# Mutating a minibinder against a DUF1993 protein

The target is a DUF1993 domain-containing protein from Oxalobacteraceae. Its site spans a helical face and neighboring loops and strand, which a 64-residue minibinder meets with two helices, a strand and its tail.

Target sequence: MHPSAMFHRSLAQLCGMLGKIEAADGEAGGALLAARLHEDMLPFAQHVRATANFALRGCCPLAGVPVVSFDGDEISFAGLQWQVVETMRFIADIPPSQFNGPADRICRDRAGFADLALPADEYLNLYILPNFYFHLSMVYAIARSRGVAIGKGDFDGYHIYAPGFSWEKPAQPG

Starting binder: MVRPITAERLARLIAYARELGRSGELDPALARKLVRRWERIYRAGEAGRLRVRVKDDDDPRFRI

Here is the predicted structure of the unmutated complex.
Amino acid sequence: MHPSAMFHRSLAQLCGMLGKIEAADGEAGGALLAARLHEDMLPFAQHVRATANFALRGCCPLAGVPVVSFDGDEISFAGLQWQVVETMRFIADIPPSQFNGPADRICRDRAGFADLALPADEYLNLYILPNFYFHLSMVYAIARSRGVAIGKGDFDGYHIYAPGFSWEKPAQPG
Amino acid sequence: MVRPITAERLARLIAYARELGRSGELDPALARKLVRRWERIYRAGEAGRLRVRVKDDDDPRFRI
Repeated sequence: MHPSAMFHRSLAQLCGMLGKIEAADGEAGGALLAARLHEDMLPFAQHVRATANFALRGCCPLAGVPVVSFDGDEISFAGLQWQVVETMRFIADIPPSQFNGPADRICRDRAGFADLALPADEYLNLYILPNFYFHLSMVYAIARSRGVAIGKGDFDGYHIYAPGFSWEKPAQPG
Repeated sequence: MVRPITAERLARLIAYARELGRSGELDPALARKLVRRWERIYRAGEAGRLRVRVKDDDDPRFRI
């Protein structure tokens, strides 16, 4: 599987979650974009942006093209959804053959204050993927901590649970 | 740097979102909602309200 297809699929799940989260946040009076798990951690909106941007920071160096970003200046569900879909379109437009570069291709990025220069496999598997899924998981976790009714199937596109199912609470007898 | 997007770029995004709904890669109801939202902006000539940050060549701040 090419990296762009993997990111594209996960970003589609993110976009779906943003739709559900937006609806729930609007009903609850709208504070979720700025919500965070702890006061010194990034807010929800920044985790969404980081997820999209790690897909680009992964795909662009692996495909040998300059890194781009689609951060909008507006922090809103509409702006975040635009950013996610634009990111999906961009990585889908990269010809798959561009990901067949040499295994020793050096990929570069700035990680906090560190300048990285890593072989492509290490860059993707040990740096980009952990950070992409870290931020995606934080989006899910913050929304869940605020009571939004999303489940693991919304995250991965594979899991199916019956409505009202909980591992931690007994199901009501039917 | 923040730049407004072009109407052409917005039109391409609208077409892409429509295709994602048709293919099922996005929930069709969600895709229709996004398309309607962005078509309204497009028809009003307000694509410039959608502004994007262009990656700086020299970023003196740390990265996430």

All structures and outcomes here are computed, not measured. Each variant adds one mutation to the reference, the best design so far, and is compared with it.

## R63K

Is the R63K variant expected to bind worse? No, about equally. In the binder's tail, arginine forms a salt bridge with target D109 but lies against the like-charged target R57. Lysine loses both, which may cancel out, while keeping contact with target R110 and a backbone hydrogen bond to target G112. The starting design remains the reference.

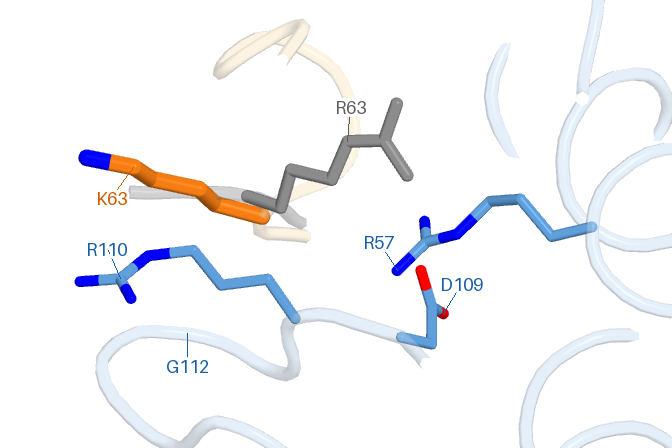
R63K near target R57, D109, R110 and G112, with the old side chain gray, the new one orange and target residues blue. The close-ups each come from a single predicted structure, whose polar contacts are dashed; some don't hold up in repeat predictions, and the text doesn't count them.

## L50E

Would predicted binding be better or worse after L50E? Neither, it should be similar. This binder loop leucine only grazes target W82, and glutamate finds no lasting partner. Nearby contacts shift, but the leucine apparently offers little to lose. The mutation is not kept.

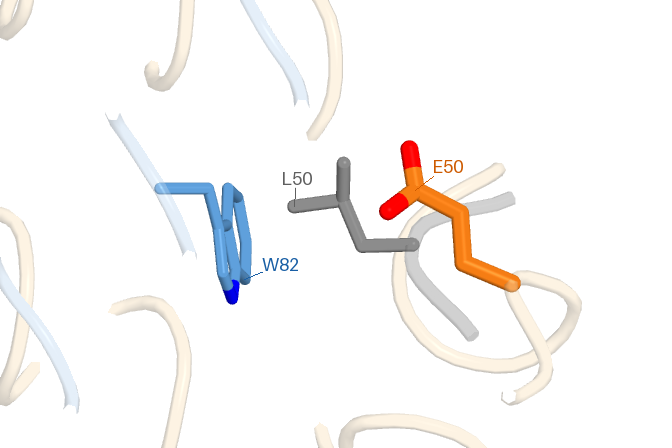
L50E beside target W82.

## R37K

Is the R37K variant modelled as a poorer binder than the reference? Yes, it is worse. Like arginine, lysine in the binder's second helix pairs with target E22, touches target A78 and hydrogen-bonds to target Q81. These matching contacts do not explain the decline, and R37 stays.

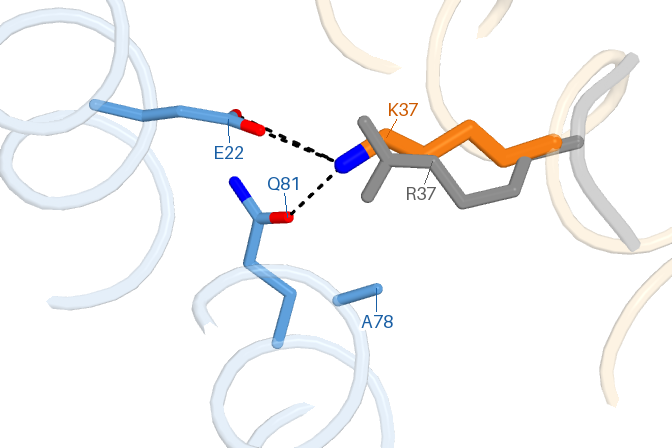
R37K with target E22, A78 and Q81.

## L30P

Does predicted binding rise after L30P? No, it falls. Leucine in the binder's second helix rests against target C15, whereas proline merely brushes target G16, and binder K33 loses its salt bridge to target E22. Proline lacks a backbone NH, so it may disturb the helix as well as remove nonpolar contact. L30 stays.

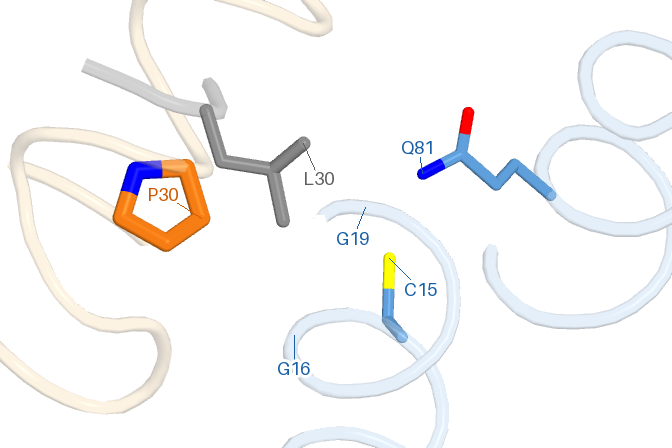
L30P near target C15, G16, G19 and Q81.

## R63L

Is the R63L variant computed to be a stronger binder or a weaker one? Neither; it is equivalent. Leucine gives up arginine's attraction to target D109 and repulsion from target R57, lies against target R110 and G112, and keeps the backbone bond. Positive charge seems dispensable here. The reference is unchanged.

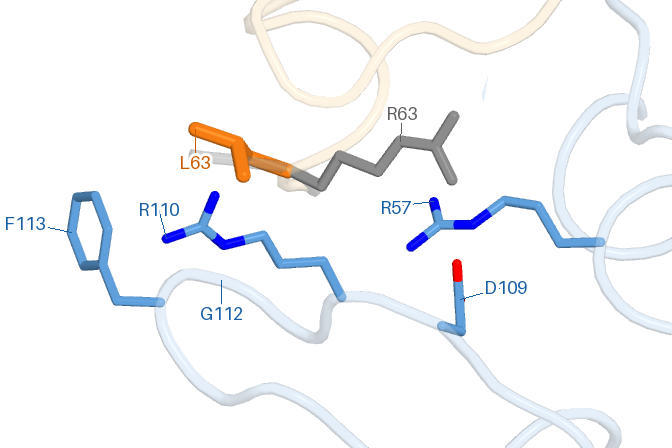
R63L among target R57, D109, R110, G112 and F113.

## K33R

Is K33R predicted to strengthen or weaken binding? Neither; it stays about the same. Lysine in the binder's second helix forms a salt bridge with target E22, while arginine only skims target G19. That bridge probably adds little, as is common for exposed ion pairs. K33 stays.

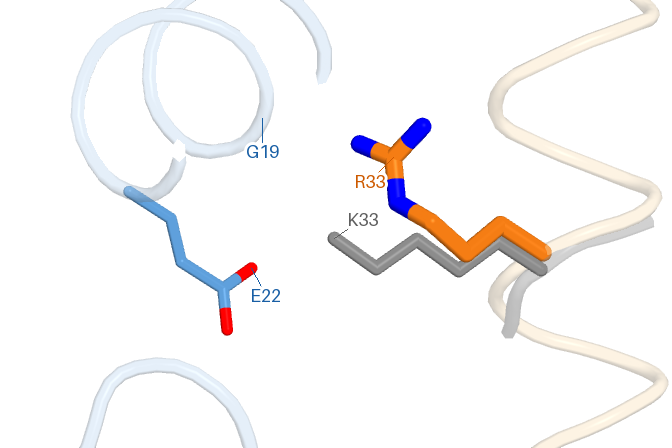
K33R near target G19 and E22.

## R37W

Is the R37W variant expected to bind worse? No, about equally. Tryptophan surrenders the salt bridge to target E22 and the hydrogen bond to target Q81, but lies across target E22, F77 and A78. Binder W38 also gains a hydrogen bond to the target A78 backbone. These gains may offset the losses, and since lysine fares worse, charge alone cannot be what this position needs. R37 stays.

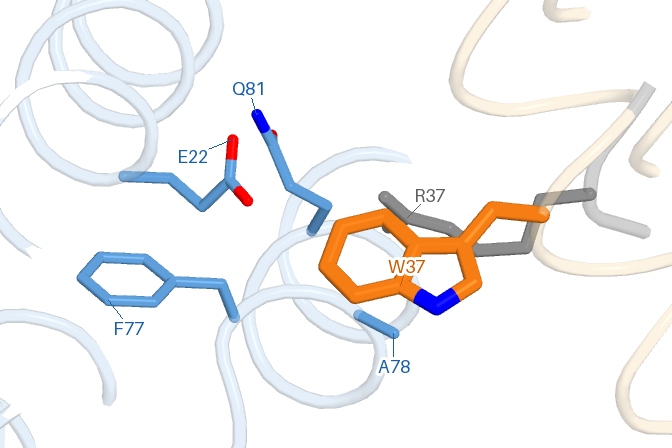
R37W with target E22, F77, A78 and Q81.

## W38H

Would predicted binding be better or worse after W38H? Worse. Tryptophan in the binder's second helix lies against target W82 and V85. Histidine touches and hydrogen-bonds to W82 but misses V85, and binder I5 and V52 also lose W82. The smaller, more polar ring probably fills this nonpolar patch less well. W38 stays.

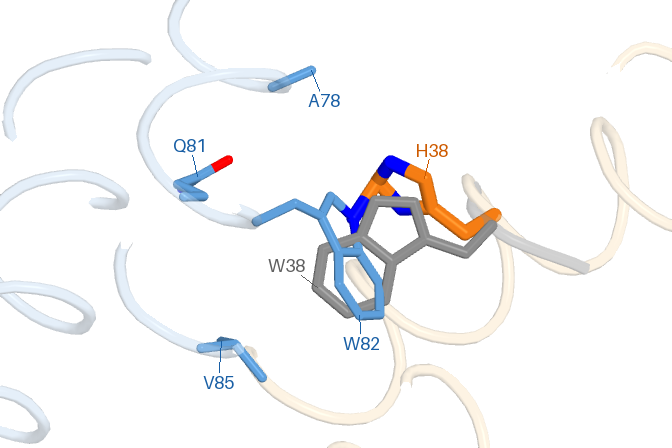
W38H near target A78, Q81, W82 and V85.

## Y16P

Is the Y16P variant modelled as a poorer binder than the reference? Yes, far poorer. Tyrosine in the binder's first helix hydrogen-bonds to target H8 and leans on target M88 and R89. With proline, the model cannot place the binder reliably, so the new contacts are unknown. Losing the ring, distorting the helix, or both could be responsible. Y16 stays.

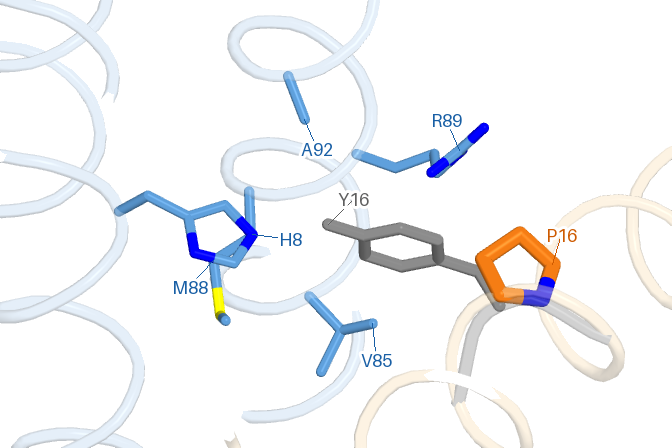
Y16P with target H8, V85, M88, R89 and A92.

## R63F

Does predicted binding rise after R63F? Yes, it rises. Phenylalanine lies against target R110 and G112 and keeps the backbone bond, shedding arginine's charge interactions with target R57 and D109. Binder D57 gains a backbone hydrogen bond with target R110, and binder F62 moves from target F113 to S69. The tail may sit better, but leucine makes the same direct contacts without a gain, so the cause is uncertain. This variant becomes the reference.

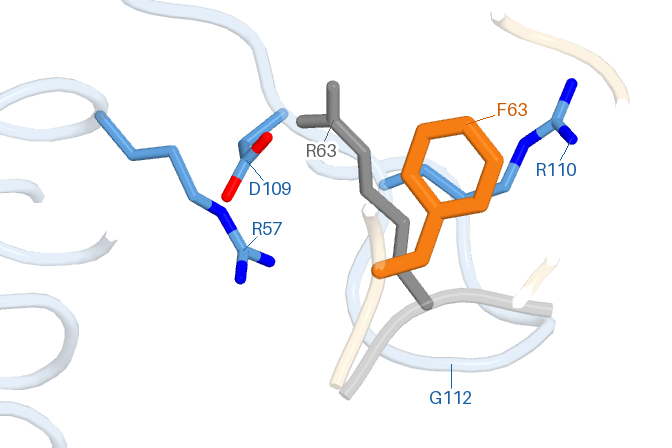
R63F among target R57, D109, R110 and G112.

## W38F

Is the W38F variant computed to be a stronger binder or a weaker one? A weaker one. Phenylalanine still reaches target W82 and V85, though binder R51 loses its backbone bond to target D73, as it does with histidine. Both results suggest that tryptophan's larger ring fits this patch better. W38 stays.

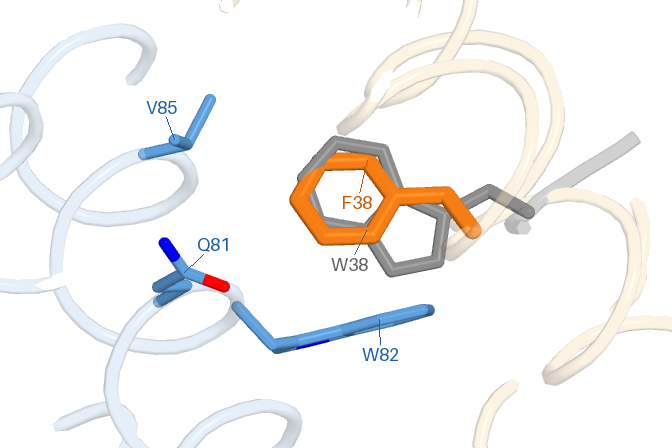
W38F near target Q81, W82 and V85.

## R12A

Is R12A predicted to strengthen or weaken binding? Neither; it stays about the same. Arginine in the binder's first helix sits near the like-charged target R89, which alanine hardly reaches. Any repulsion is probably mild, since removing it brings no benefit. R12 stays.

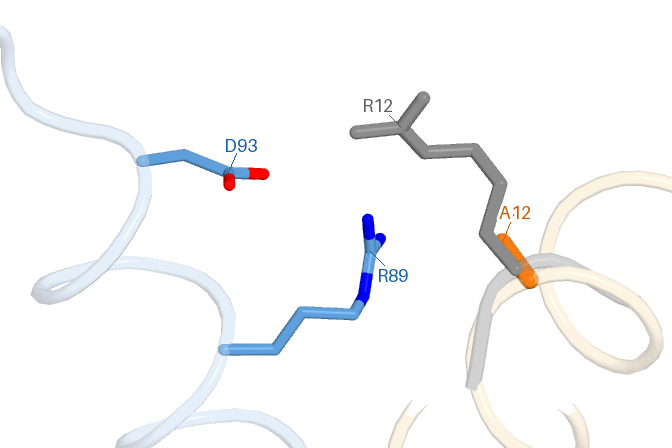
R12A near target R89 and D93.

## F62Y

Is the F62Y variant expected to bind worse? No, about equally. Either ring in the binder's tail rests on target S69, and tyrosine's hydroxyl finds no hydrogen-bond partner on the target, which may be why little changes. F62 stays.

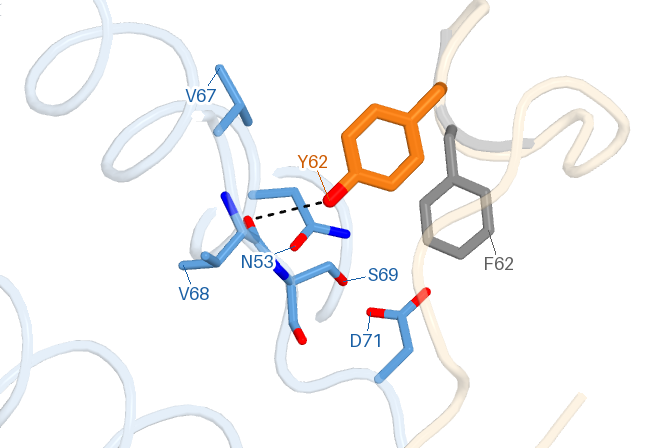
F62Y with target N53, V67, V68, S69 and D71.

## F63T

Would predicted binding be better or worse after F63T? Neither, it should be similar. Threonine keeps phenylalanine's contacts with target R110 and G112, including the backbone bond, although binder D57 loses its bond to R110. Neither that D57 bond nor an aromatic ring therefore seems essential, and the contacts do not explain why threonine matches phenylalanine when leucine only matches arginine. F63 stays.

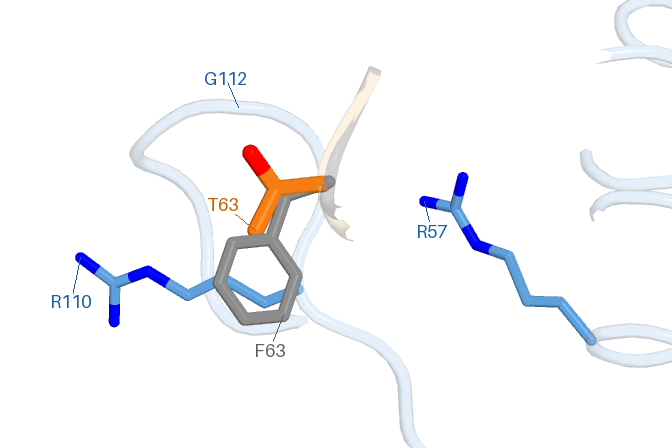
F63T near target R57, R110 and G112.

## L26Y

Is the L26Y variant modelled as a poorer binder than the reference? Yes, much poorer. Leucine, in the loop between the binder's helices, touches target C15. Tyrosine spreads over target A12, C15 and G16, but binder L30 loses C15 and binder K33 loses target E22. The bulky ring may push the second helix out of place, so touching more residues need not help. L26 stays.

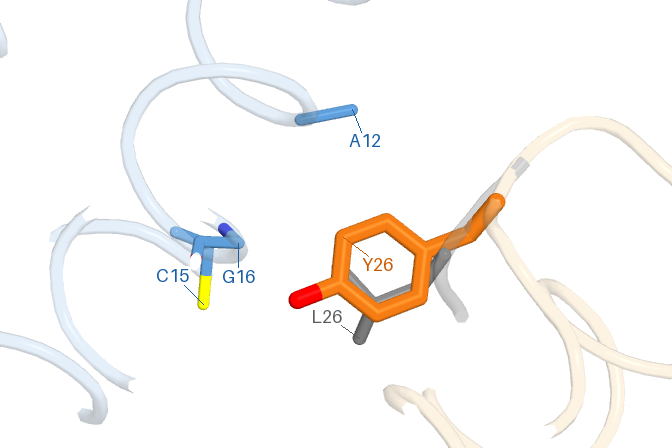
L26Y against target A12, C15 and G16.

## L34V

Does predicted binding rise after L34V? No, it falls. Leucine in the binder's second helix presses against target Q81, which the shorter valine scarcely reaches. Lost reach is a likely cause, and valine's branching near the backbone also suits helices less well. L34 stays.

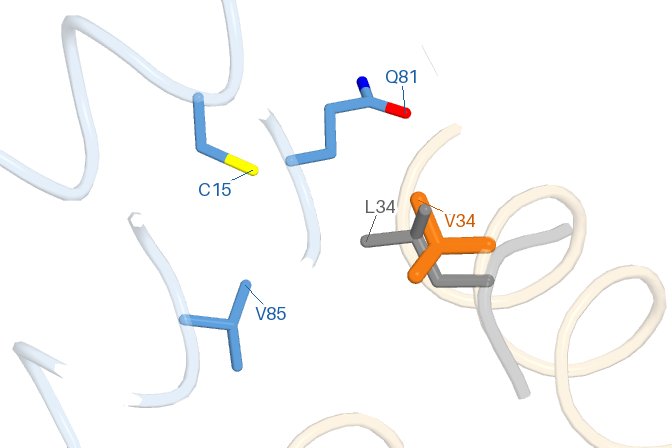
L34V near target C15, Q81 and V85.

## R12M

Is the R12M variant computed to be a stronger binder or a weaker one? Neither; it is equivalent. Methionine replaces the like-charge pairing with a neutral contact along target R89. Together with the alanine result, this suggests that binder position 12 contributes little. The reference is unchanged.

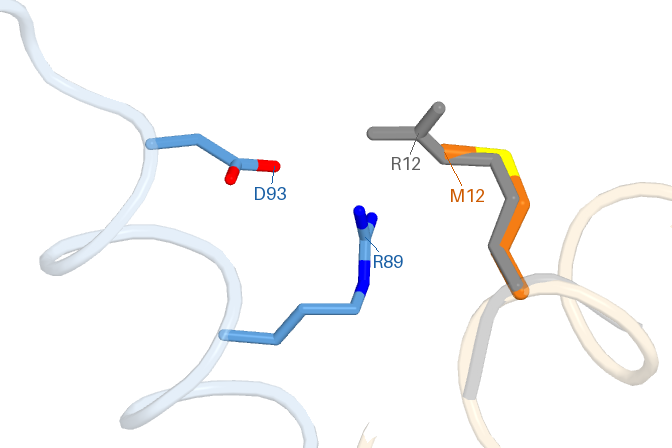
R12M near target R89 and D93.

## L50Y

Is L50Y predicted to strengthen or weaken binding? It is predicted to strengthen it. Where the binder's loop leucine only grazes target W82, tyrosine settles against it. Other contacts shift too, with binder Y16 gaining target V85 and binder V52 gaining target V68. The ring probably supplies aromatic contact that neither leucine nor glutamate offers. This variant becomes the reference.

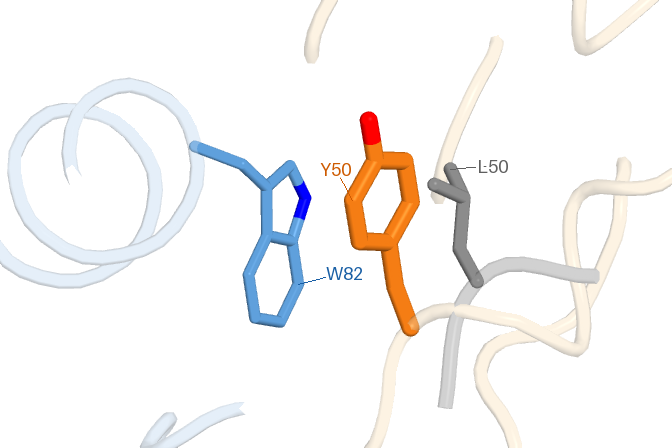
L50Y beside target W82.

## The resulting design

The best design carries R63F and L50Y. It is predicted to bind far better than the starting binder, and its interface is modelled with confidence.

Final binder: MVRPITAERLARLIAYARELGRSGELDPALARKLVRRWERIYRAGEAGRYRVRVKDDDDPRFFI

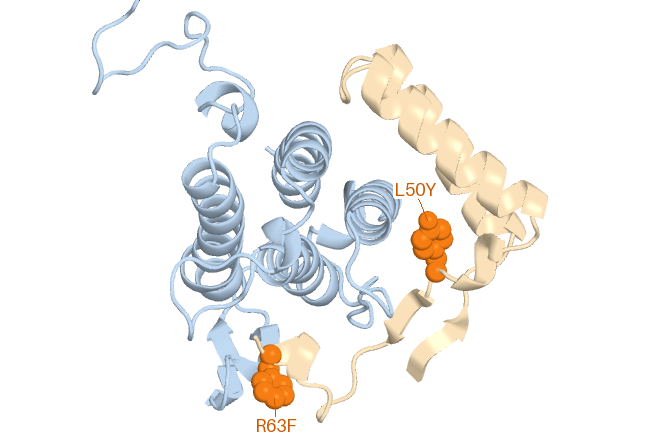
The final complex, with the target pale blue, the binder pale orange and the side chains that differ from the start as orange spheres.

## What this target wants

The predictions favor large aromatic side chains around target W82 and V85: tryptophan at binder position 38 and tyrosine at 50. They also favor keeping binder Y16 against target H8, M88 and R89, and leucines at binder positions 26, 30 and 34 along target A12, C15 and Q81.

In the binder's tail, every variant at position 63 keeps the backbone bond to target G112. Phenylalanine is favored over arginine there, with threonine doing about as well. Binder position 37 accepts arginine or tryptophan, while positions 12, 33 and 62 tolerate the changes tried. Binder residues 51 to 55 run along the target loop from V67 to D73, but no mutation tests them.

The changes predicted to weaken binding, and so to avoid, are proline at binder positions 16 and 30, smaller rings at 38, bulky tyrosine at 26, shorter valine at 34 and lysine at 37.